The starting design was a nanobody (VHH) that lay against an Abi family protein from Photorhabdus, using its CDR2 and CDR3 loops. Residues are numbered sequentially along each chain, not by an antibody scheme. All structures and binding effects here were model predictions, and experiments might show something different.

Target sequence: MAHIPYSKSHRKPIDLIGDLEEKGLNFKDKVLAEHILSFISYYRFKIYLFQFMYQNEEGKKQFLDGVFFENGLDIYRFDESLRNYIFRIIFRLEIKFRSRLDHTIPNKLQDAVFST

Starting nanobody: QVQLQESGGGTVQPGGSLKLSCSAAPEYTSIIKVMGWFRQAPGQEREFVAGINLKNDFTYYADSVKGRFTISRDNAMNAVYLQMNSVKAEDTAVYYCAASEKTAVSDRERFYKYWGQGTQVTVSS

Here is the predicted structure of the unmutated complex.
């Protein structure tokens, strides 16, 4: 319990929104953003924001002009949808592979035994 | 010195309209990125009303004024306007213009470095 990896990084979603605004990120819907950040670890979500950041002349990371939280959220949603689709394809291929293996191996052994 | 100058305040009937204006002194034109409006009724905390990013025109409104108030700007003058329509008694307050060097249009007071003196808006019959 005391060694949970995110204990030192835990911050309320409203405080995270403030920190992101300090770096120049705009929000079209802060209620939605607060809700999303309550269910998704910021350290995982920030990957979808990283491409919109640059290092300024003072060495601090800031967001490019015209970037919104919702731009990162759109990328996150697309990535999740793609992962779910790929898992469904992999599951269907695994079923077909197992079905072909069951029919092929027993029939081949049976044919070999009764041939010649 | 006053860095922001507000105008257009006054008395308006319920359901009426009023337009507020705010301009920044010319020496601040290059550093101000966001301008907005806050308001404070007697005995209440100052609250955000609306804000606009001066580069890309992104606007953000408090829920209490969304659909009734419109914030806009004049590129040539580095000025912003607050068009107040369908005003209600609860809109009575001192309205403060505020400006920020940060690019986010925030509803938090701490993001705004420059403030006007305020202009009184009174909604009464």
């Amino acid at each position: 319990m005391a060694h949970i990896p995110y204990s030192k990084s835990h911050r309320k979603p409203i405080d995270l929104i403030g920190d992101l605004e300090e770096k120049g990120l705009n929000f079209k819907d802060k209620v939605l953003a607060e809700h999303i950040l309550s269910f998704i670890s910021y350290y995982r979500f920030k990957i979808y924001l990283f491409q919109f950041m640059y290092q300024n002349e003072e060495g601090k990371k800031q967001f490019l002009d015209g970037v919104f939280f919702e731009n990162g959220l759109d990328i996150y949603r697309f990535d999740e949808s793609l992962r779910n689709y790929i898992f469904r394809i992999i599951f269907r291929l695994e079923i077909k592979f197992r079905s072909r293996l069951d029919h092929t191996i027993p029939n081949k052994l049976q044919d070999a035994v009764f041939s010649t | 010195q006053v860095q922001l100058q507000e105008s257009g305040g006054g008395t308006v009937q319920p359901g009426g309209s009023l337009k507020l204006s705010c301009s920044a002194a010319p020496e601040y034109t290059s550093i101000i990125k966001v301008m907005g409006w806050f308001r404070q009724a007697p005995g209440q905390e100052r609250e955000f009303v609306a804000g606009i990013n001066l580069k890309n025109d992104f606007t953000y409104y408090a829920d209490s004024v969304k659909g009734r108030f419109t914030i806009s700007r004049d590129n040539a003058m580095n000025a912003v306007y607050l068009q107040m329509n369908s005003v209600k008694a609860e809109d009575t307050a001192v309205y403060y213009c505020a400006a920020s060097e940060k690019t986010a249009v925030s509803d938090r007071e701490r993001f705004y470095k420059y403030w006007g003196q305020g202009t009184q808006v009174t909604v009464s019959s």

CDR3 ran along a target helix and the loop after it. Its K102 and R110 formed salt bridges with target E22, F111 rested on E21 and E22, and A104 sat against E21 and G24. Binder T103 hydrogen-bonded to the backbone of target G24, and the backbones of T103 and V105 bonded to N26. Further along CDR3, S106 hydrogen-bonded to target E21, D107 paired with K30 while lying near the like-charged E21, and R108 lay on I14 and bonded to its backbone. In CDR2, K55 paired with target D65, F58 rested on N26, K28 and F68, and Y60 leaned on K30.

With F58Y, predicted affinity fell sharply. The phenylalanine had lain against target N26, K28 and F68, whereas the tyrosine variant could not be placed reliably on the target. The added hydroxyl may have been hard to accommodate with the loops as they then stood.

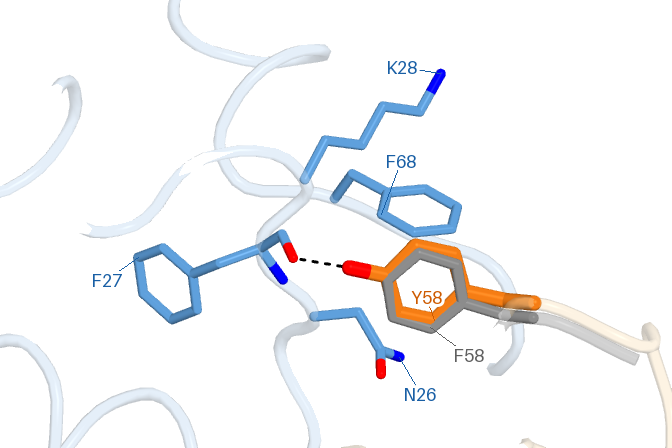
F58Y beside target N26, F27, K28 and F68, with the old side chain in gray, the new one in orange and the target's residues in blue. Here and below, any dashes link polar atoms that lie close in one sampled model; only those that persist from model to model count as bonds in the text.

Y60F+V105K also brought a steep fall in predicted affinity, and no dependable binding mode emerged. Y60F took the hydroxyl off the ring that touched target K30. V105K put a long, positive side chain where the backbone bonded to target N26, in a region that already held the target's K28 and K30. Either mutation could have been responsible.

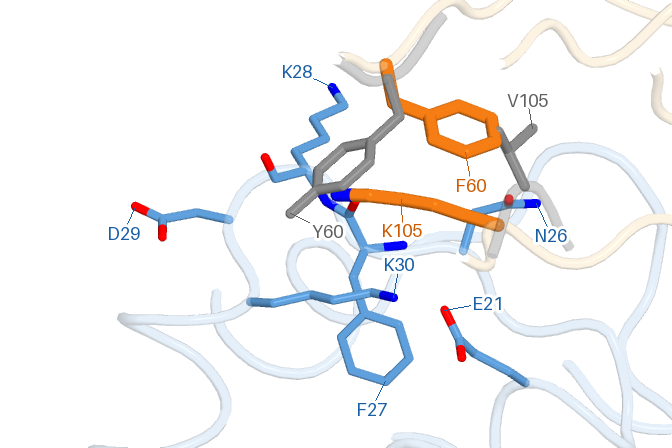
Y60F+V105K laid onto the earlier design's pose, near target E21, N26, K28 and K30.

Predicted affinity fell far with T103H+V105L, whose placement was uncertain. Both original residues had hydrogen-bonded to target N26 through their backbones, and T103 had also bonded to G24. Larger side chains might have kept this stretch from approaching the target loop closely enough, though their separate effects were unknown.

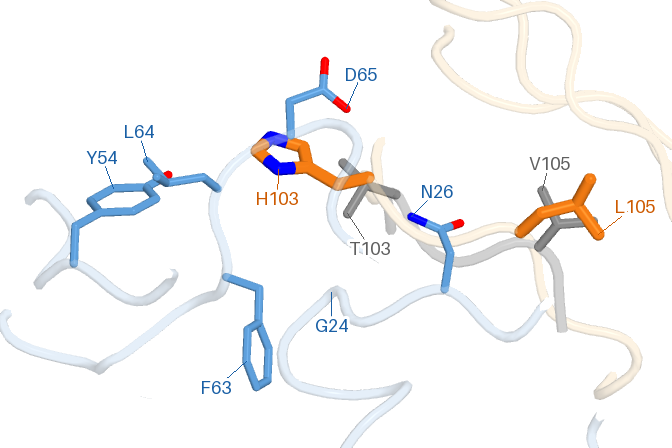
T103H+V105L with target G24, N26, F63 and D65.

A104Y lowered predicted affinity greatly and left the nanobody without a settled position. The alanine's methyl had fitted against target E21 and G24. Because that target glycine has no side chain, a partner can come very close to it, and there was probably no room for an aromatic ring.

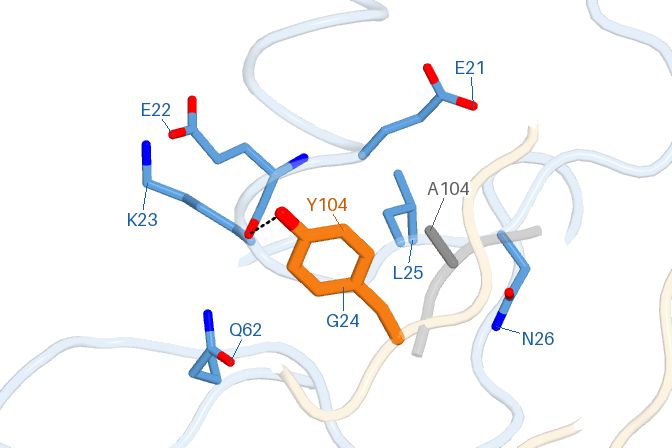
A104Y among target E21, E22, G24 and N26.

K55R left predicted affinity about level. Arginine kept the lysine's salt bridge to target D65 and added some packing against it, so the two positive side chains appeared interchangeable here. The starting design remained the best design so far.

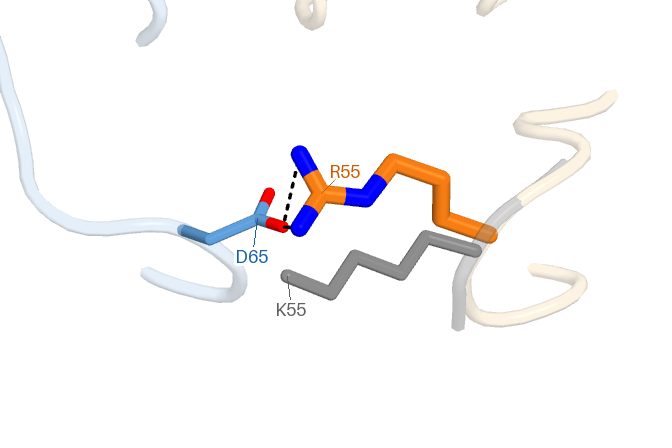
K55R next to target D65.

For Y60K+S106E, predicted affinity fell heavily and the complex was poorly defined. The first mutation put a lysine where tyrosine had touched target K30, and the second put a glutamate where serine had hydrogen-bonded to target E21. Repulsion between like charges was plausible at either site.

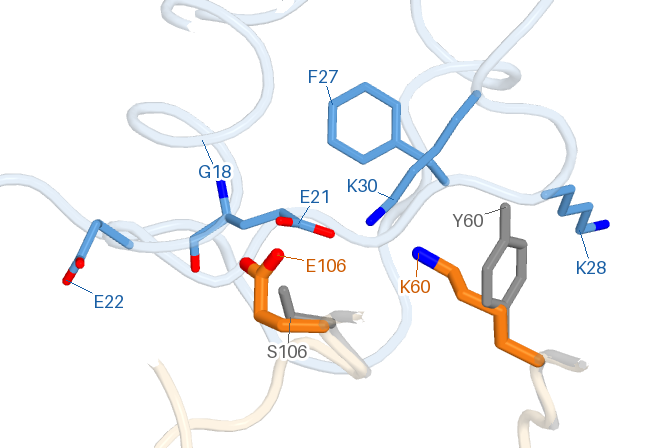
Y60K+S106E laid onto the earlier design's pose, near target E21, E22, K28 and K30.

A104G caused a large fall in predicted affinity, again without a trustworthy pose. Glycine removed the methyl that had touched target E21 and G24, and it would also loosen the backbone. Together with A104Y, this suggested a snug space that needed filling but could take little more than alanine.

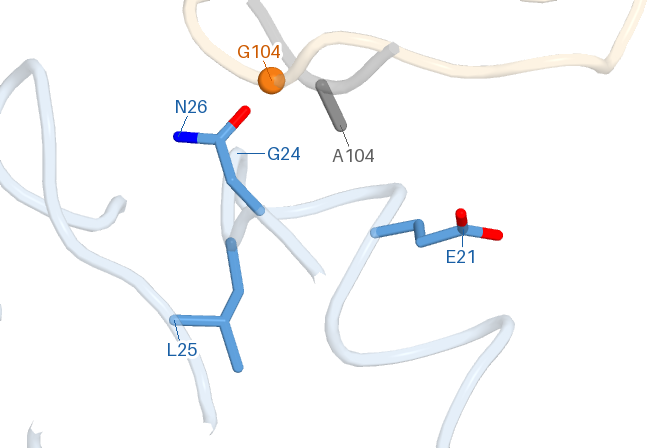
A104G beside target E21, G24, L25 and N26.

Under K55V+F111Y, predicted affinity fell a long way and the docking became uncertain. Valine could not keep the salt bridge to target D65, while tyrosine added a hydroxyl to the ring lying on target E21 and E22. The cost could not be assigned to one or the other.

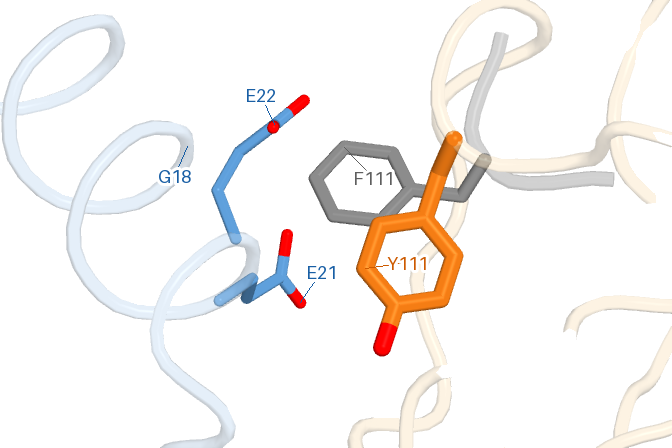
F111Y, from K55V+F111Y, with target G18, E21 and E22.

K55R+K102I raised predicted affinity and became the best design so far, carrying both mutations forward. R55 still paired with target D65. In CDR3, I102 gave up the lysine's salt bridge to target E22 and only grazed E21 and E22, while binder R108 gained packing on G18. Since K55R alone had been neutral, the gain probably came from K102I or from the combination. An exposed salt bridge can be worth little, and a branched side chain may have steadied the loop.

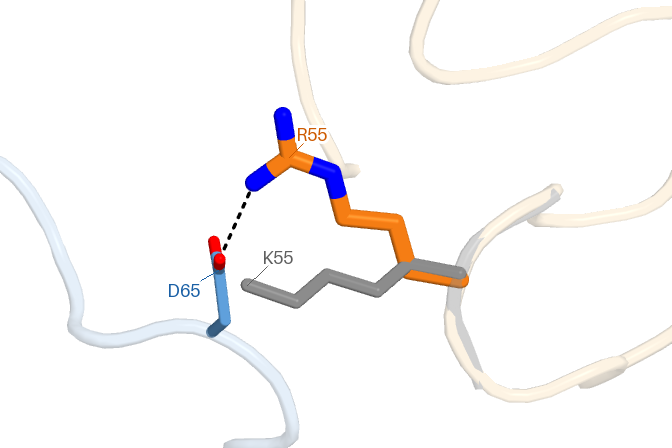
K55R, from K55R+K102I, beside target D65.

When F58Y was made on this new background, predicted affinity fell sharply. This time a pose was defined: tyrosine kept the packing on target N26 and F68, lost that on K28 and hydrogen-bonded to the backbone of F27. Binder N53 and N56 also gained hydrogen bonds to target D65. These contacts did not explain so large a loss.

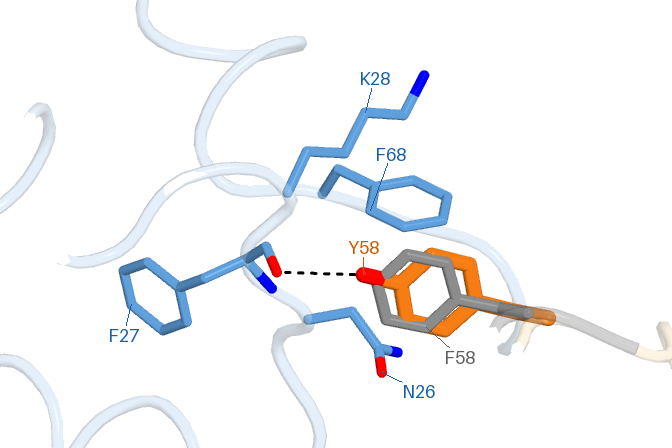
F58Y with target N26, F27, K28 and F68.

Predicted affinity fell with F111W. Phenylalanine had covered target E21 and E22, but tryptophan packed only on E22, and binder R108 picked up packing on I14. The larger ring seemed to fit this face of the helix less well.

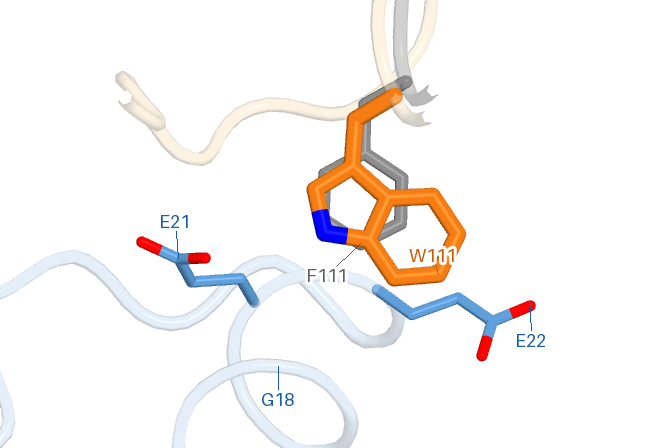
F111W against target G18, E21 and E22.

With L54P, predicted affinity rose, and the mutation was kept in the best design so far. Neither leucine nor proline touched the target steadily at this CDR2 position, yet the surrounding contacts changed. Binder N53 and N56 gained hydrogen bonds to target D65, and T103 came to rest on it. Meanwhile R55 lost its salt bridge to D65, and T103 lost its backbone bond to target N26. Proline restricts the backbone, so it may have held CDR2 in a favorable shape.

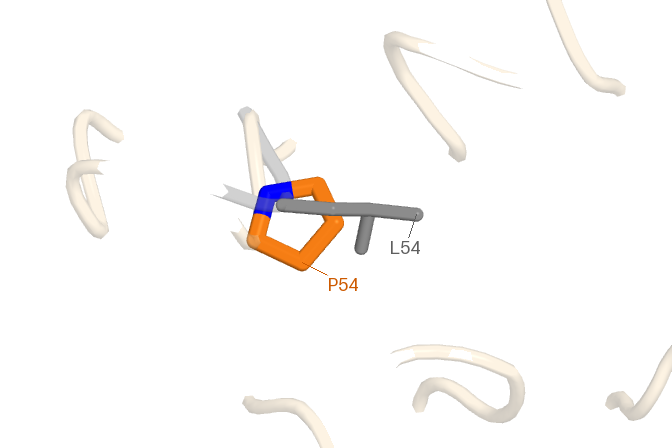
L54P, with no target residue close enough to be drawn.

F58A+F111A sent predicted affinity far down, with no clear placement on the target. It removed both the ring on target N26 and F68 and the ring on target E21 and E22. Losing that much packing surface was a likely cause, although each ring's share was unknown.

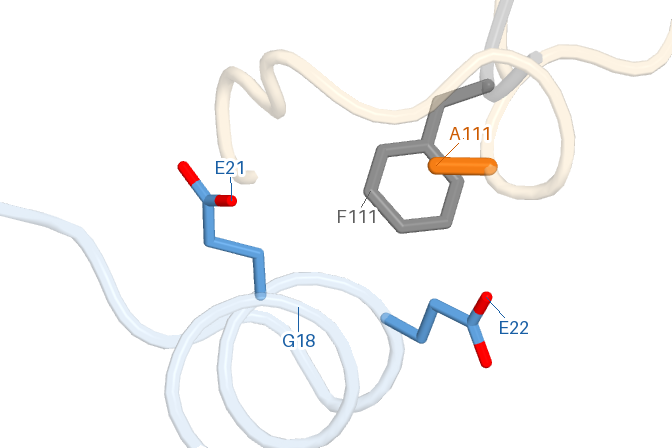
F111A, from F58A+F111A, with target G18, E21 and E22.

A104V produced a steep fall in predicted affinity. The nanobody shifted, so that valine lay on target Y48 and I75 instead of E21 and G24. The bonds from binder N53 and N56 to target D65 disappeared, as did the packing of R108 on G18. Even a small branched side chain appeared too much for the original site.

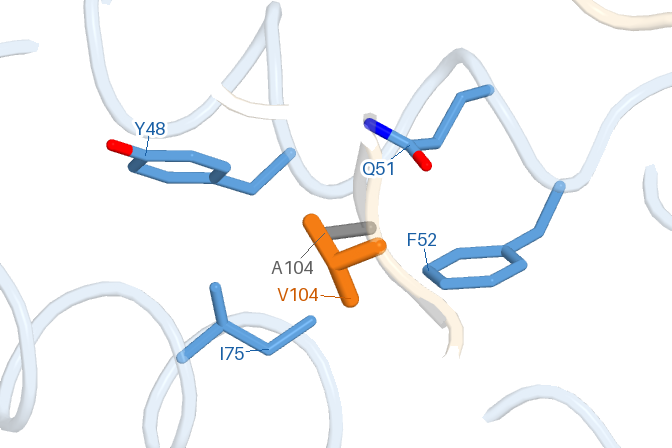
A104V with the old binder laid onto the new pose, near target Y48, Q51, F52 and I75.

F58Y+E109G raised predicted affinity, and both mutations passed into the best design so far. Y58 packed on target N26 and F68 as phenylalanine had, and CDR3 position 109 had no lasting target contact before or after. Binder R55 regained its salt bridge to target D65 and F111 extended onto G18, while N56 lost its bond to D65 and Y60 left K30. Glycine may have let CDR3 settle against the helix, or removing a negative charge may have helped near an acidic surface. F58Y had done badly twice on its own, but L54P was now present too, so neither new mutation could be credited alone.

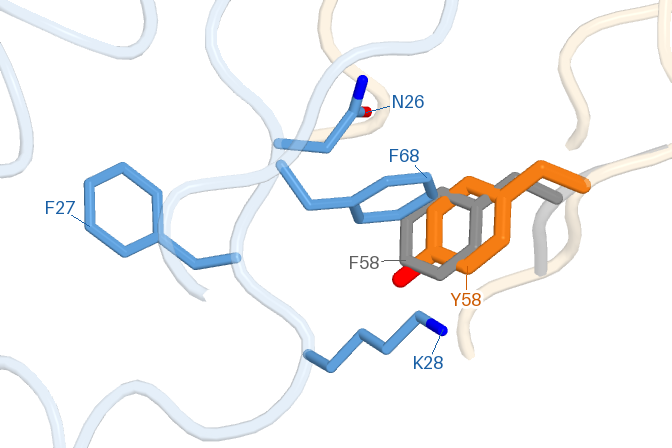
F58Y, from F58Y+E109G, beside target N26, F27, K28 and F68.

Predicted affinity fell greatly for A104P+S106D, which had no reliable pose. Proline altered the backbone at the close fit against target E21 and G24, and aspartate placed a negative charge where serine had bonded to E21. Both were plausible liabilities, consistent with the earlier variants at these positions.

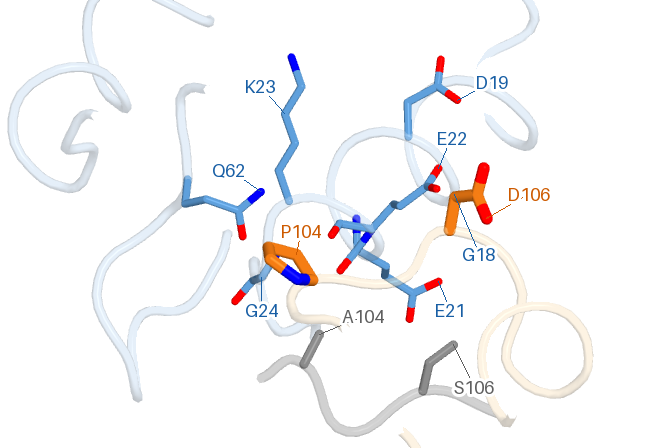
A104P+S106D laid onto the earlier design's pose, near target G18, E21, E22 and G24.

T103S led to a large fall in predicted affinity. Threonine had been packing on target D65, whereas serine only brushed G24, N26 and D65. Serine keeps the hydroxyl but lacks the methyl, so threonine's branched shape probably mattered for packing or for holding the loop.

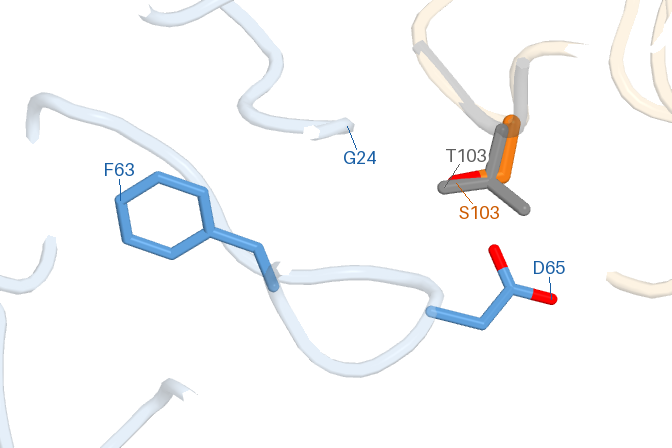
T103S with target G24, F63 and D65.

With R110L, predicted affinity fell sharply and the nanobody's position became uncertain. By then the arginine made only glancing contact with target G18 and E22, so direct contacts did not account for the loss. Its positive charge may have complemented the acidic helix from a distance, or it may have supported the shape of CDR3.

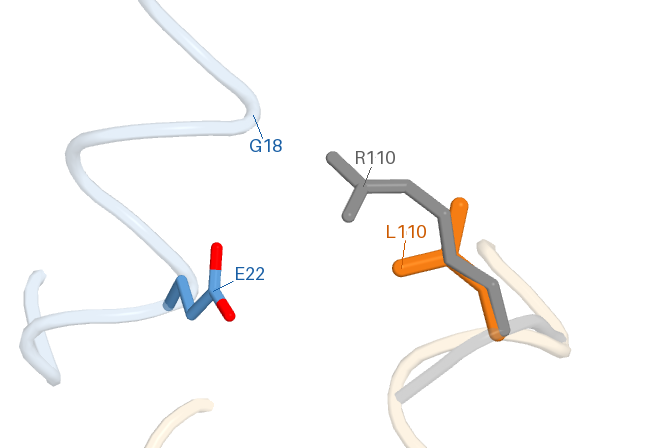
R110L laid onto the earlier design's pose, near target G18 and E22.

The best design overall carried L54P+K55R+F58Y+K102I+E109G. Its predicted affinity was far above that of the starting design, and its interface was modelled with confidence.

Final nanobody: QVQLQESGGGTVQPGGSLKLSCSAAPEYTSIIKVMGWFRQAPGQEREFVAGINPRNDYTYYADSVKGRFTISRDNAMNAVYLQMNSVKAEDTAVYYCAASEITAVSDRGRFYKYWGQGTQVTVSS

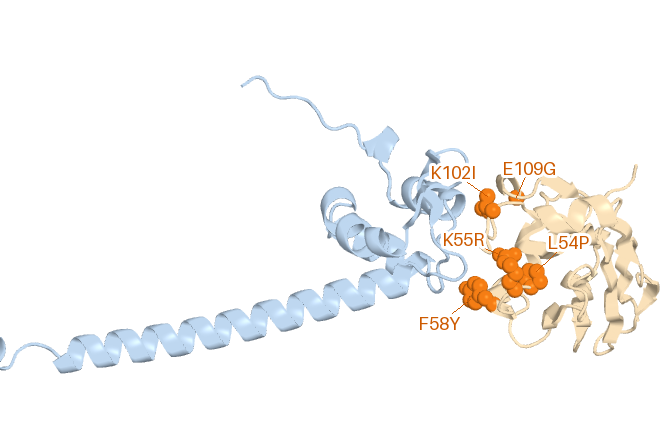
The whole final complex, with the target in pale blue, the binder in pale orange and the side chains that differ from the start as orange spheres.

On this target, the predictions favored a close CDR3 fit along the helix around G18, E21 and E22 and the loop at G24 and N26. In the binder, that meant threonine at 103, alanine at 104 and phenylalanine at 111, with V105 bonding through its backbone to target N26 and a small, neutral S106 bonding to E21. Binder R108 spanned target I14, G18 and E21, and D107 paired with K30, although neither was varied. Arginine was favored over leucine at 110, while isoleucine at 102 could replace the salt bridge to target E22.

In CDR2, the predictions favored a positive residue at 55 and a polar N53 facing target D65, with an aromatic ring at 58 on target N26 and F68. Tyrosine served there only in the design that also had P54 and G109, both away from direct contact. The changes to avoid were resizing binder 103 or 104, enlarging the ring at 111 and removing the charge at 110. Variants that put an acid at 106, enlarged 105 or stripped the aromatic rings also fared badly in the predictions, though those mutations were only seen in pairs.